Mutating a minibinder against a transthyretin-like protein

Target, a transthyretin-like family protein from Strongyloidea (possibly one domain of it): MLFTFVLLIAITSLTVARQQTFTATGTLQCNNKPAAGQTVQLKFTDPLLKGKVDATVKTAADGSFKISGTKRARASQKAYLWIEHNCDAKQRKSCQVMTYIPIPANYDNKVYPAGKQELSKNAYYNSCDDMDQ

Starting minibinder, 68 residues: GLMSKKELRKEFAKSMTEIYIMNEDSMSEEQKKEFKRMYKEKKKEIKSENFKITSEEFYEFMRELASQ

Modelled complex:
């Protein structure tokens, strides 16, 4: 019993030690005003393009957030934040702007300070430009 | 069945972003510019009224694009 318990502990400890944890902090703004209640997602890339959201948070009243996610250490996945928002979504509430913030791979088990992010400037994709504006 | 235009637009943005992130470290500045040009060109294509695609066809197309 004690030998079996110690072996099981050693196996689970090794498995946990092989996982990578990515944590990011930051502050979101829209035109220099806090982006409060903004959903922030942490994702890992997927070579089959079927990546799943690993974690989700909402920004505080001052626009701040802290988010963490894990992946296996041997996976060649890159971590990033995905933010769907409507900052400067000019004409239609149904269109979305999409911003991503990569988390550098060397922040395994460290906190990445993404800093202040102005959503009006960091758009990767703006679906409003594809819709009738 | 066929993807709606809203669904297509959103899934295209997600897939293209993931491809970019996976390859960003291996791309020159000129390759990054070409990627962004191709992205804008394909956005126009999927916006057209005659463009129709199923979900399975879409992701198969995106995976082929990612392999380039």
């Amino acid at each position: 019993m004690l030998f079996t318990f110690v072996l099981l502990i050693a196996i689970t400890s090794l498995t946990v030690a092989r996982q990578q944890t990515f944590t990011a902090t930051g502050t979101l703004q829209c035109n220099n005003k806090p982006a409060a209640g903004q959903t922030v997602q942490l994702k890992f890339t997927d070579p089959l393009l079927k990546g799943k959201v690993d974690a989700t948070v909402k920004t505080a009243a001052d626009g701040s957030f802290k988010i963490s996610g894990t992946k296996r250490a041997r996976a060649s996945q890159k971590a990033y934040l995905w933010i769907e928002h409507n900052c400067d979504a000019k004409q239609r509430k149904s269109c979305q702007v999409m911003t991503y913030i990569p988390i550098p791979a060397n922040y395994d088990n460290k906190v990445y300070p993404a800093g202040k992010q102005e959503l009006s400037k960091n758009a990767y994709y703006n679906s409003c430009d594809d819709m009738d504006q | 069945g066929l993807m709606s235009k809203k669904e297509l637009r959103k899934e295209f943005a997600k897939s293209m972003t993931e491809i970019y992130i996976m390859n960003e470290d291996s791309m020159s500045e000129e390759q990054k510019k070409e990627f962004k040009r191709m992205y804008k060109e394909k956005k126009k294509e999927i916006k057209s009224e005659n463009f129709k695609i199923t979900s399975e066809e879409f992701y198969e197309f995106m995976r082929e694009l990612a392999s380039q």

The site comprised target strands bearing Tyr80, Trp82, Glu84, Met98, Tyr100, Tyr124 and Tyr125, along with loop residues Thr45 to Gly51 and Lys78. The binder's first helix lay across this surface, its second touched Tyr125, and its third reached Leu48. All structures and outcomes here were computed by structure prediction, and binding was never measured.

1. Glu18Tyr, in the first helix, sharply decreased predicted affinity. The glutamate had rested against target Thr45 and Leu49 and hydrogen-bonded to the backbone of Asp46. With tyrosine, the binder could not be placed reliably, perhaps because a bulky ring could not reproduce that fit to the loop. The starting design remained the current lead.

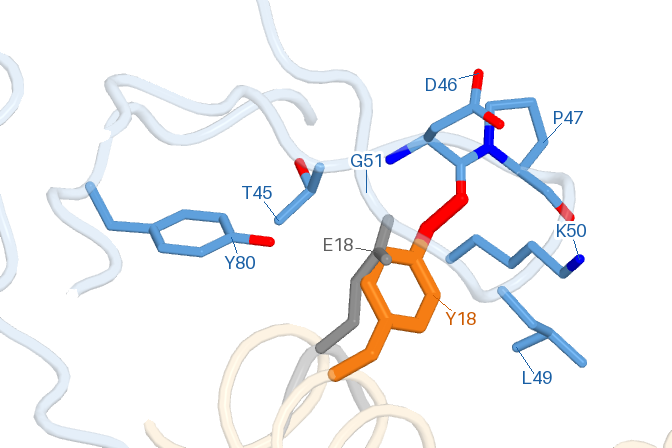
Glu18Tyr beside the target's Thr45, Asp46 and Leu49, with the old side chain gray, the new one orange and target residues blue. Throughout, dashed lines are the polar contacts of just the one model drawn; the text goes by what most predictions agree on, which may be fewer bonds.

2. Thr17Ala, Lys43Met and Ala66Lys, one in each helix, together increased predicted affinity. The binder shifted, and Ala17 lost target Tyr100 but kept Trp82 and Tyr124, adding a backbone hydrogen bond to the latter. Met43 still met target Tyr125, while Lys66 newly reached Leu49 and the backbone of Pro47. Binder Lys14 and Met22 also gained contacts. No mutation could be credited alone, and all three entered the current lead.

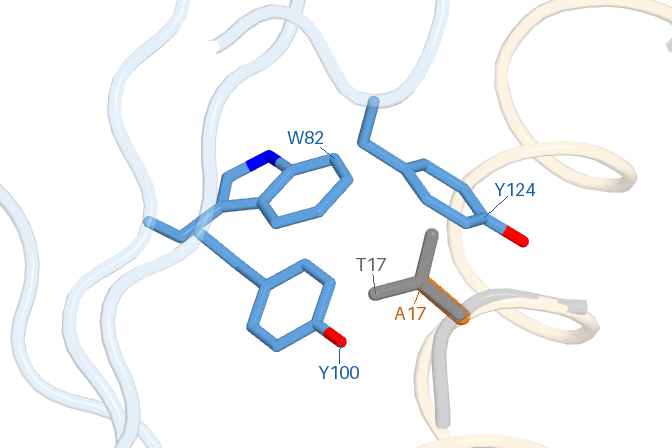
Thr17Ala with target Trp82, Tyr100 and Tyr124.

3. Glu18Arg with Met22Arg was predicted to be severely damaging. Both original residues had engaged target Thr45 and Asp46, and Met22 also touched Pro47 and Lys78. No convincing complex emerged, suggesting that this loop could not accommodate the charge reversal, the added bulk or both.

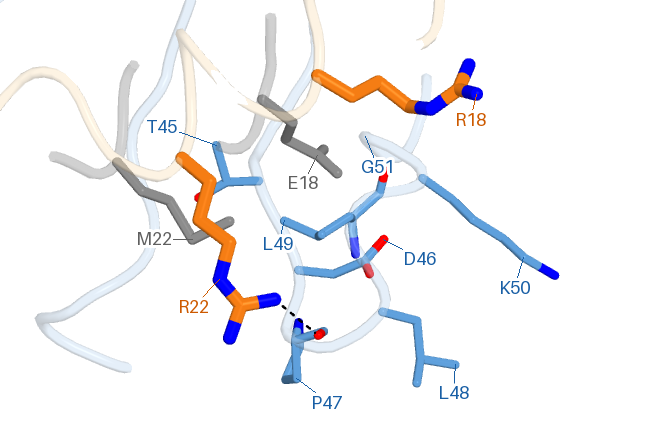
Glu18Arg and Met22Arg along the target loop from Thr45 to Gly51.

4. Lys10Arg, in the first helix, was predicted to be tolerated, but was not retained. Arginine preserved the salt bridge to target Glu84 and the contact with Met98, while losing Gln96. Elsewhere some packing disappeared and binder Lys47 paired with target Asp130, so gains and losses may have balanced.

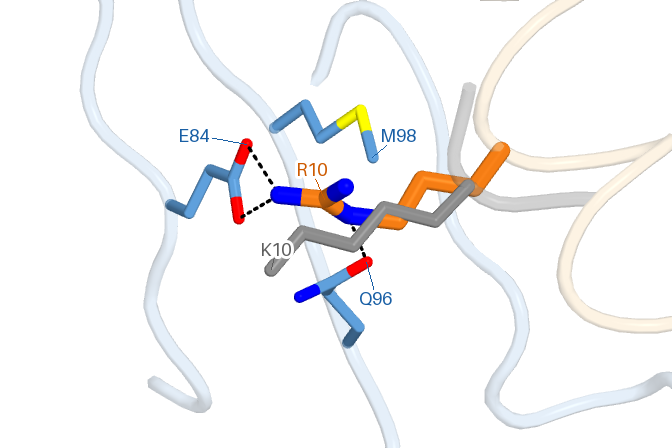
Lys10Arg near target Glu84, Gln96 and Met98.

5. Combining Lys10Tyr, Glu18Ala and Tyr20Pro was expected to give a much weaker binder. This step removed the side chains that had met target Glu84, the Asp46 backbone and Tyr100, respectively, and left the binding position uncertain. Proline may also have distorted the first helix, but the effects could not be separated.

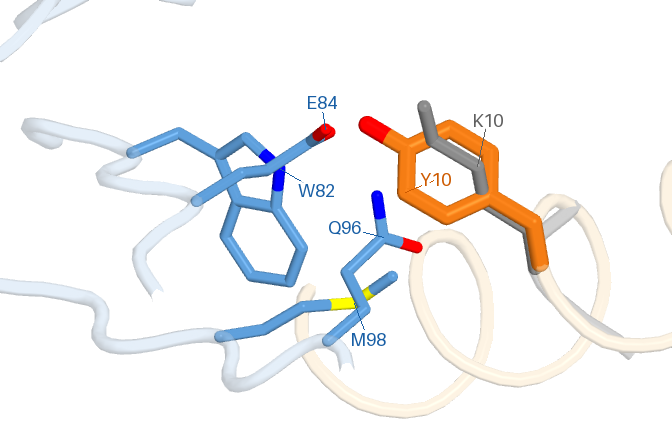
Lys10Tyr overlaid on the earlier pose, with target Trp82, Glu84, Gln96 and Met98.

6. With Ile21Val, predicted affinity decreased. Valine still touched target Thr45, Tyr80 and Tyr100 but no longer reached Lys78, and binder Arg63 let go of target Leu48. One carbon smaller, valine probably filled this partly aromatic space less well.

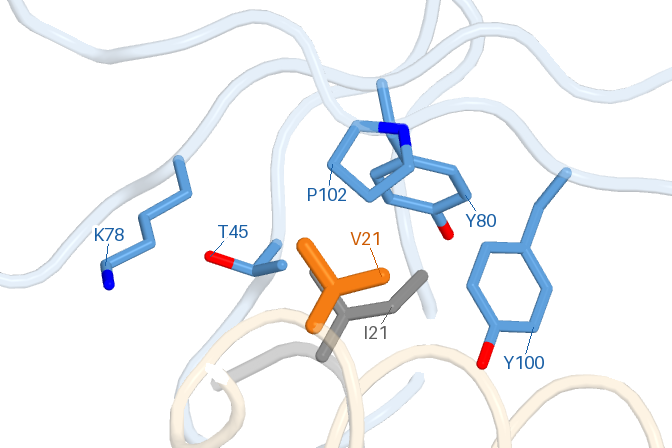
Ile21Val among target Thr45, Lys78, Tyr80 and Tyr100.

7. Arg63Pro, in the third helix, was predicted to be damaging. Although close to the like charge of target Lys50, arginine had lain against Leu48 and hydrogen-bonded to its backbone. Proline made no lasting contact, the binder moved, and its Lys14 and Met22 lost interactions. Both the missing anchor and helix strain may have contributed.

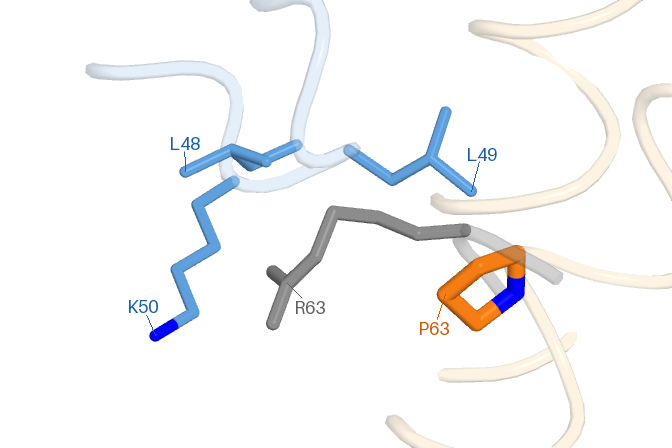
Arg63Pro beside target Leu48, Leu49 and Lys50.

8. Phe35Tyr, in the second helix, left predicted affinity essentially unchanged. Phenylalanine had only grazed target Tyr124, whereas the new hydroxyl hydrogen-bonded to it. That bond may have merely replaced one to water, and binder Lys14 also lost target Met98. The current lead kept phenylalanine.

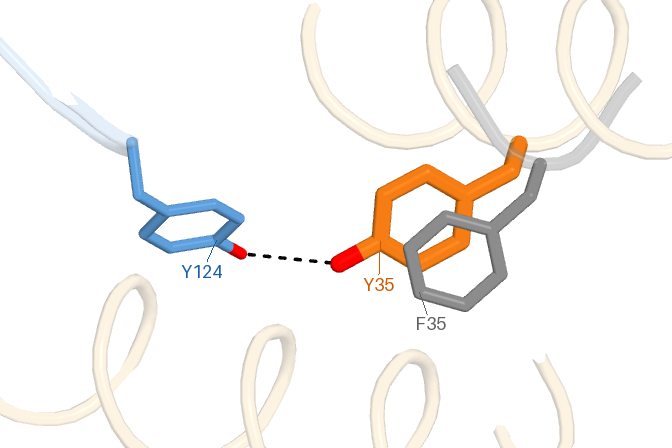
Phe35Tyr next to target Tyr124.

9. Lys10Arg, Glu18Met and Asp25Tyr together caused a large decrease in predicted affinity. In a shifted pose, binder positions 10 and 25 lost their salt bridges to target Glu84 and Lys78. Met18 leaned on target Pro47 and Trp82, without the hydrogen bond to Asp46. Since Lys10Arg alone had been neutral, removing one or both acidic side chains was the likelier cause.

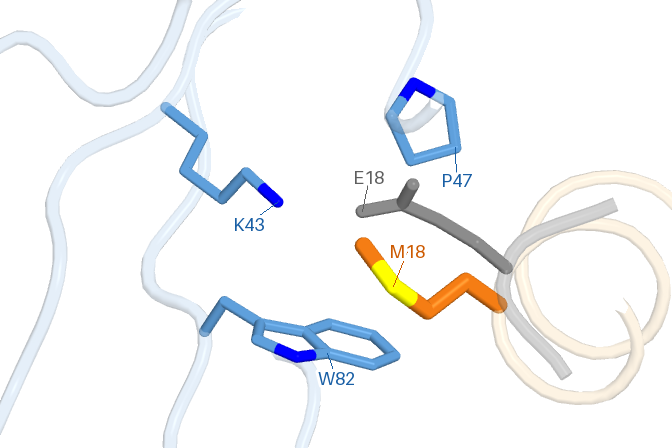
Glu18Met with target Lys43, Pro47 and Trp82, the old binder superimposed on the new pose.

10. Tyr20Lys, in the first helix, was predicted to be advantageous and joined the current lead. Tyrosine had packed against target Tyr100, while lysine merely brushed Tyr100, Tyr124 and Gln133. The benefit may have been indirect: binder Ala13 gained a backbone hydrogen bond to target Tyr124, and binder Lys47 a salt bridge to Asp130, although Met43 lost its contact with target Tyr125.

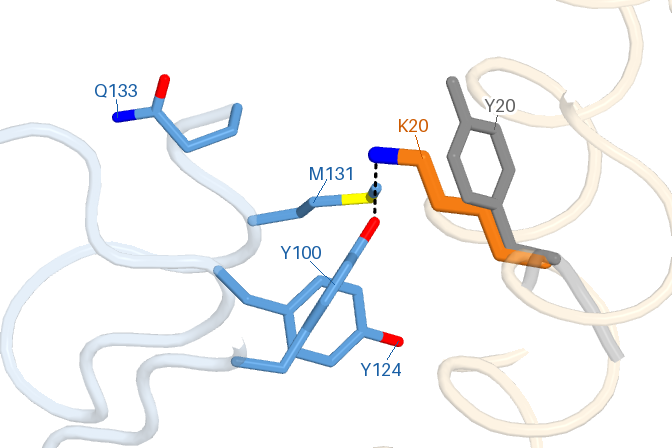
Tyr20Lys near target Tyr100, Tyr124 and Gln133.

11. Ile21Trp was expected to make a far weaker binder. Isoleucine had nestled among target Thr45, Tyr80 and Tyr100, and tryptophan yielded no dependable bound structure. Taken with the valine result, this suggested a space with a narrow size preference.

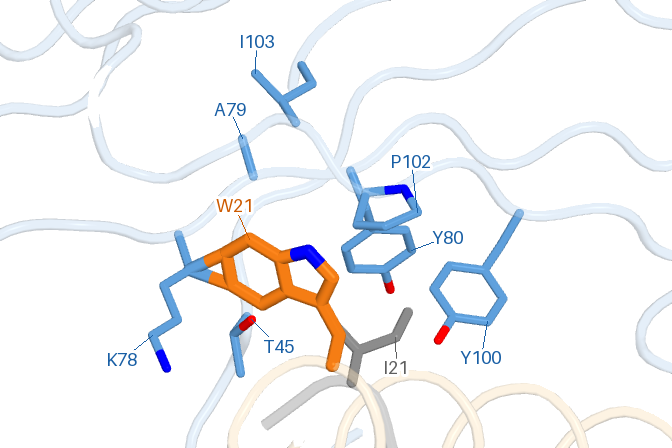
Ile21Trp among target Thr45, Tyr80, Tyr100 and Pro102.

12. After Ala17Asp, predicted affinity decreased steeply. Alanine had sat against target Trp82 and Tyr124, but the aspartate variant found no clear position on the target. Burying a larger, charged group against those rings was probably costly.

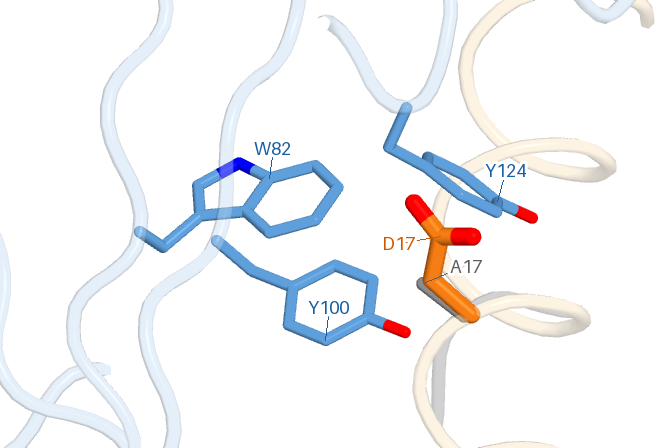
Ala17Asp placed on the earlier pose, with target Trp82, Tyr100 and Tyr124.

13. Lys14Arg with Tyr39Phe was expected to give a stronger binder, and both were carried forward. Arg14 kept the lysine's contacts with target Trp82 and Met98 and its salt bridge to Glu84. In the second helix, Phe39 settled against target Tyr125, which tyrosine had only skimmed. Binder Met43 regained that same ring and Ser15 bonded to the target's Leu49 backbone, while Lys10 lost its salt bridge. Closer nonpolar packing may have helped, but neither mutation was tested alone.

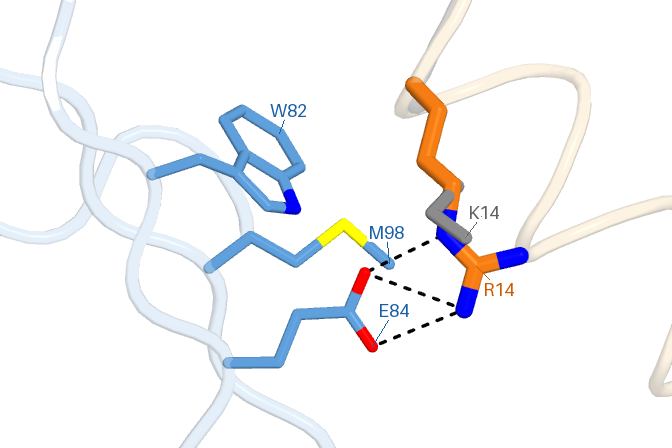
Lys14Arg with target Trp82, Glu84 and Met98.

14. Ala17Lys was predicted to be highly damaging. Alanine's fit against target Trp82 and Tyr124 gave way to an unreliable complex. Both charges had now failed here, consistent with a need for a small, neutral side chain.

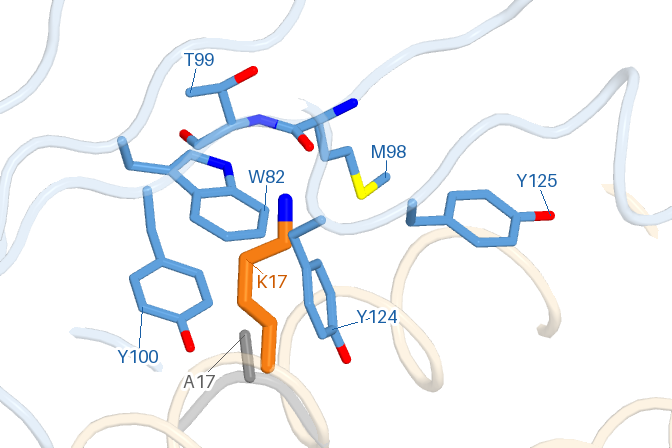
Ala17Lys overlaid on the earlier pose, with target Trp82, Met98, Tyr100 and Tyr124.

15. Lys47Leu, in the second helix, was predicted to be tolerated and was not adopted. Lysine had formed a salt bridge and a hydrogen bond with target Asp130, whereas leucine had no persistent partner. Binder Glu18 also exchanged target Leu49 and Gly51 for Tyr80. The Asp130 pairing therefore appeared dispensable.

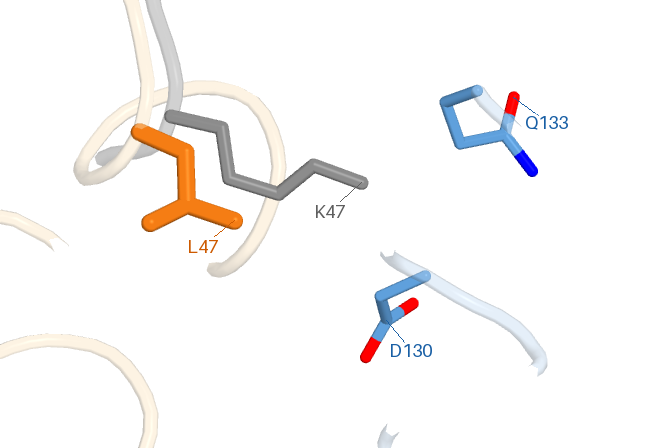
Lys47Leu near target Asp130 and Gln133.

16. Met62Val, in the third helix, made little difference to predicted affinity, and the current lead stood. Methionine's glancing contact with target Leu49 vanished, and binder Ser15, Glu18 and Ile19 lost that residue too. New loop contacts from binder Met22 and Lys66 may have compensated.

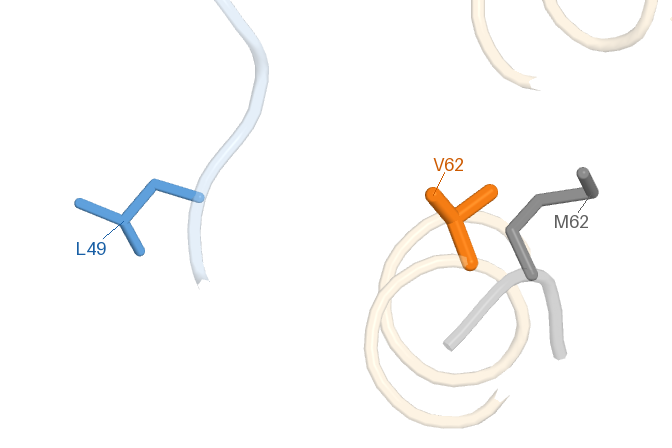
Met62Val beside target Leu49.

The best design came from step 13 and was predicted to be a far stronger binder than the start. It carried Lys14Arg, Thr17Ala, Tyr20Lys, Tyr39Phe, Lys43Met and Ala66Lys.

Final sequence: GLMSKKELRKEFARSMAEIKIMNEDSMSEEQKKEFKRMFKEKMKEIKSENFKITSEEFYEFMRELKSQ

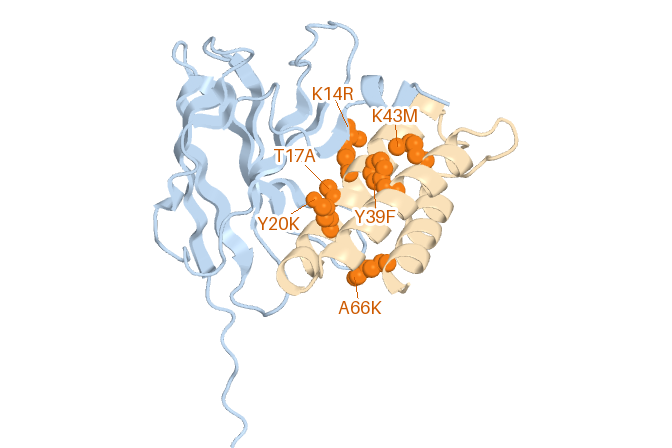
The final complex, with the target pale blue, the binder pale orange and side chains that differ from the start as orange spheres.

The predictions favored an interface carried by the binder's first helix: a small, neutral residue at 17 against target Trp82 and Tyr124, an isoleucine-sized one at 21 by Tyr80 and Tyr100, and glutamate at 18 to bond with the loop backbone. Lysine was preferred to tyrosine at 20. The best design also paired its Arg14 and Asp25 with target Glu84 and Lys78, set nonpolar Phe39 and Met43 against target Tyr125, and held the target loop with Met22, Arg63 and Lys66, though of these only Arg63 was mutated alone. The predictions disfavored charge at 17, a smaller or much larger residue at 21, every variant lacking Glu18, and proline in the contacting helices.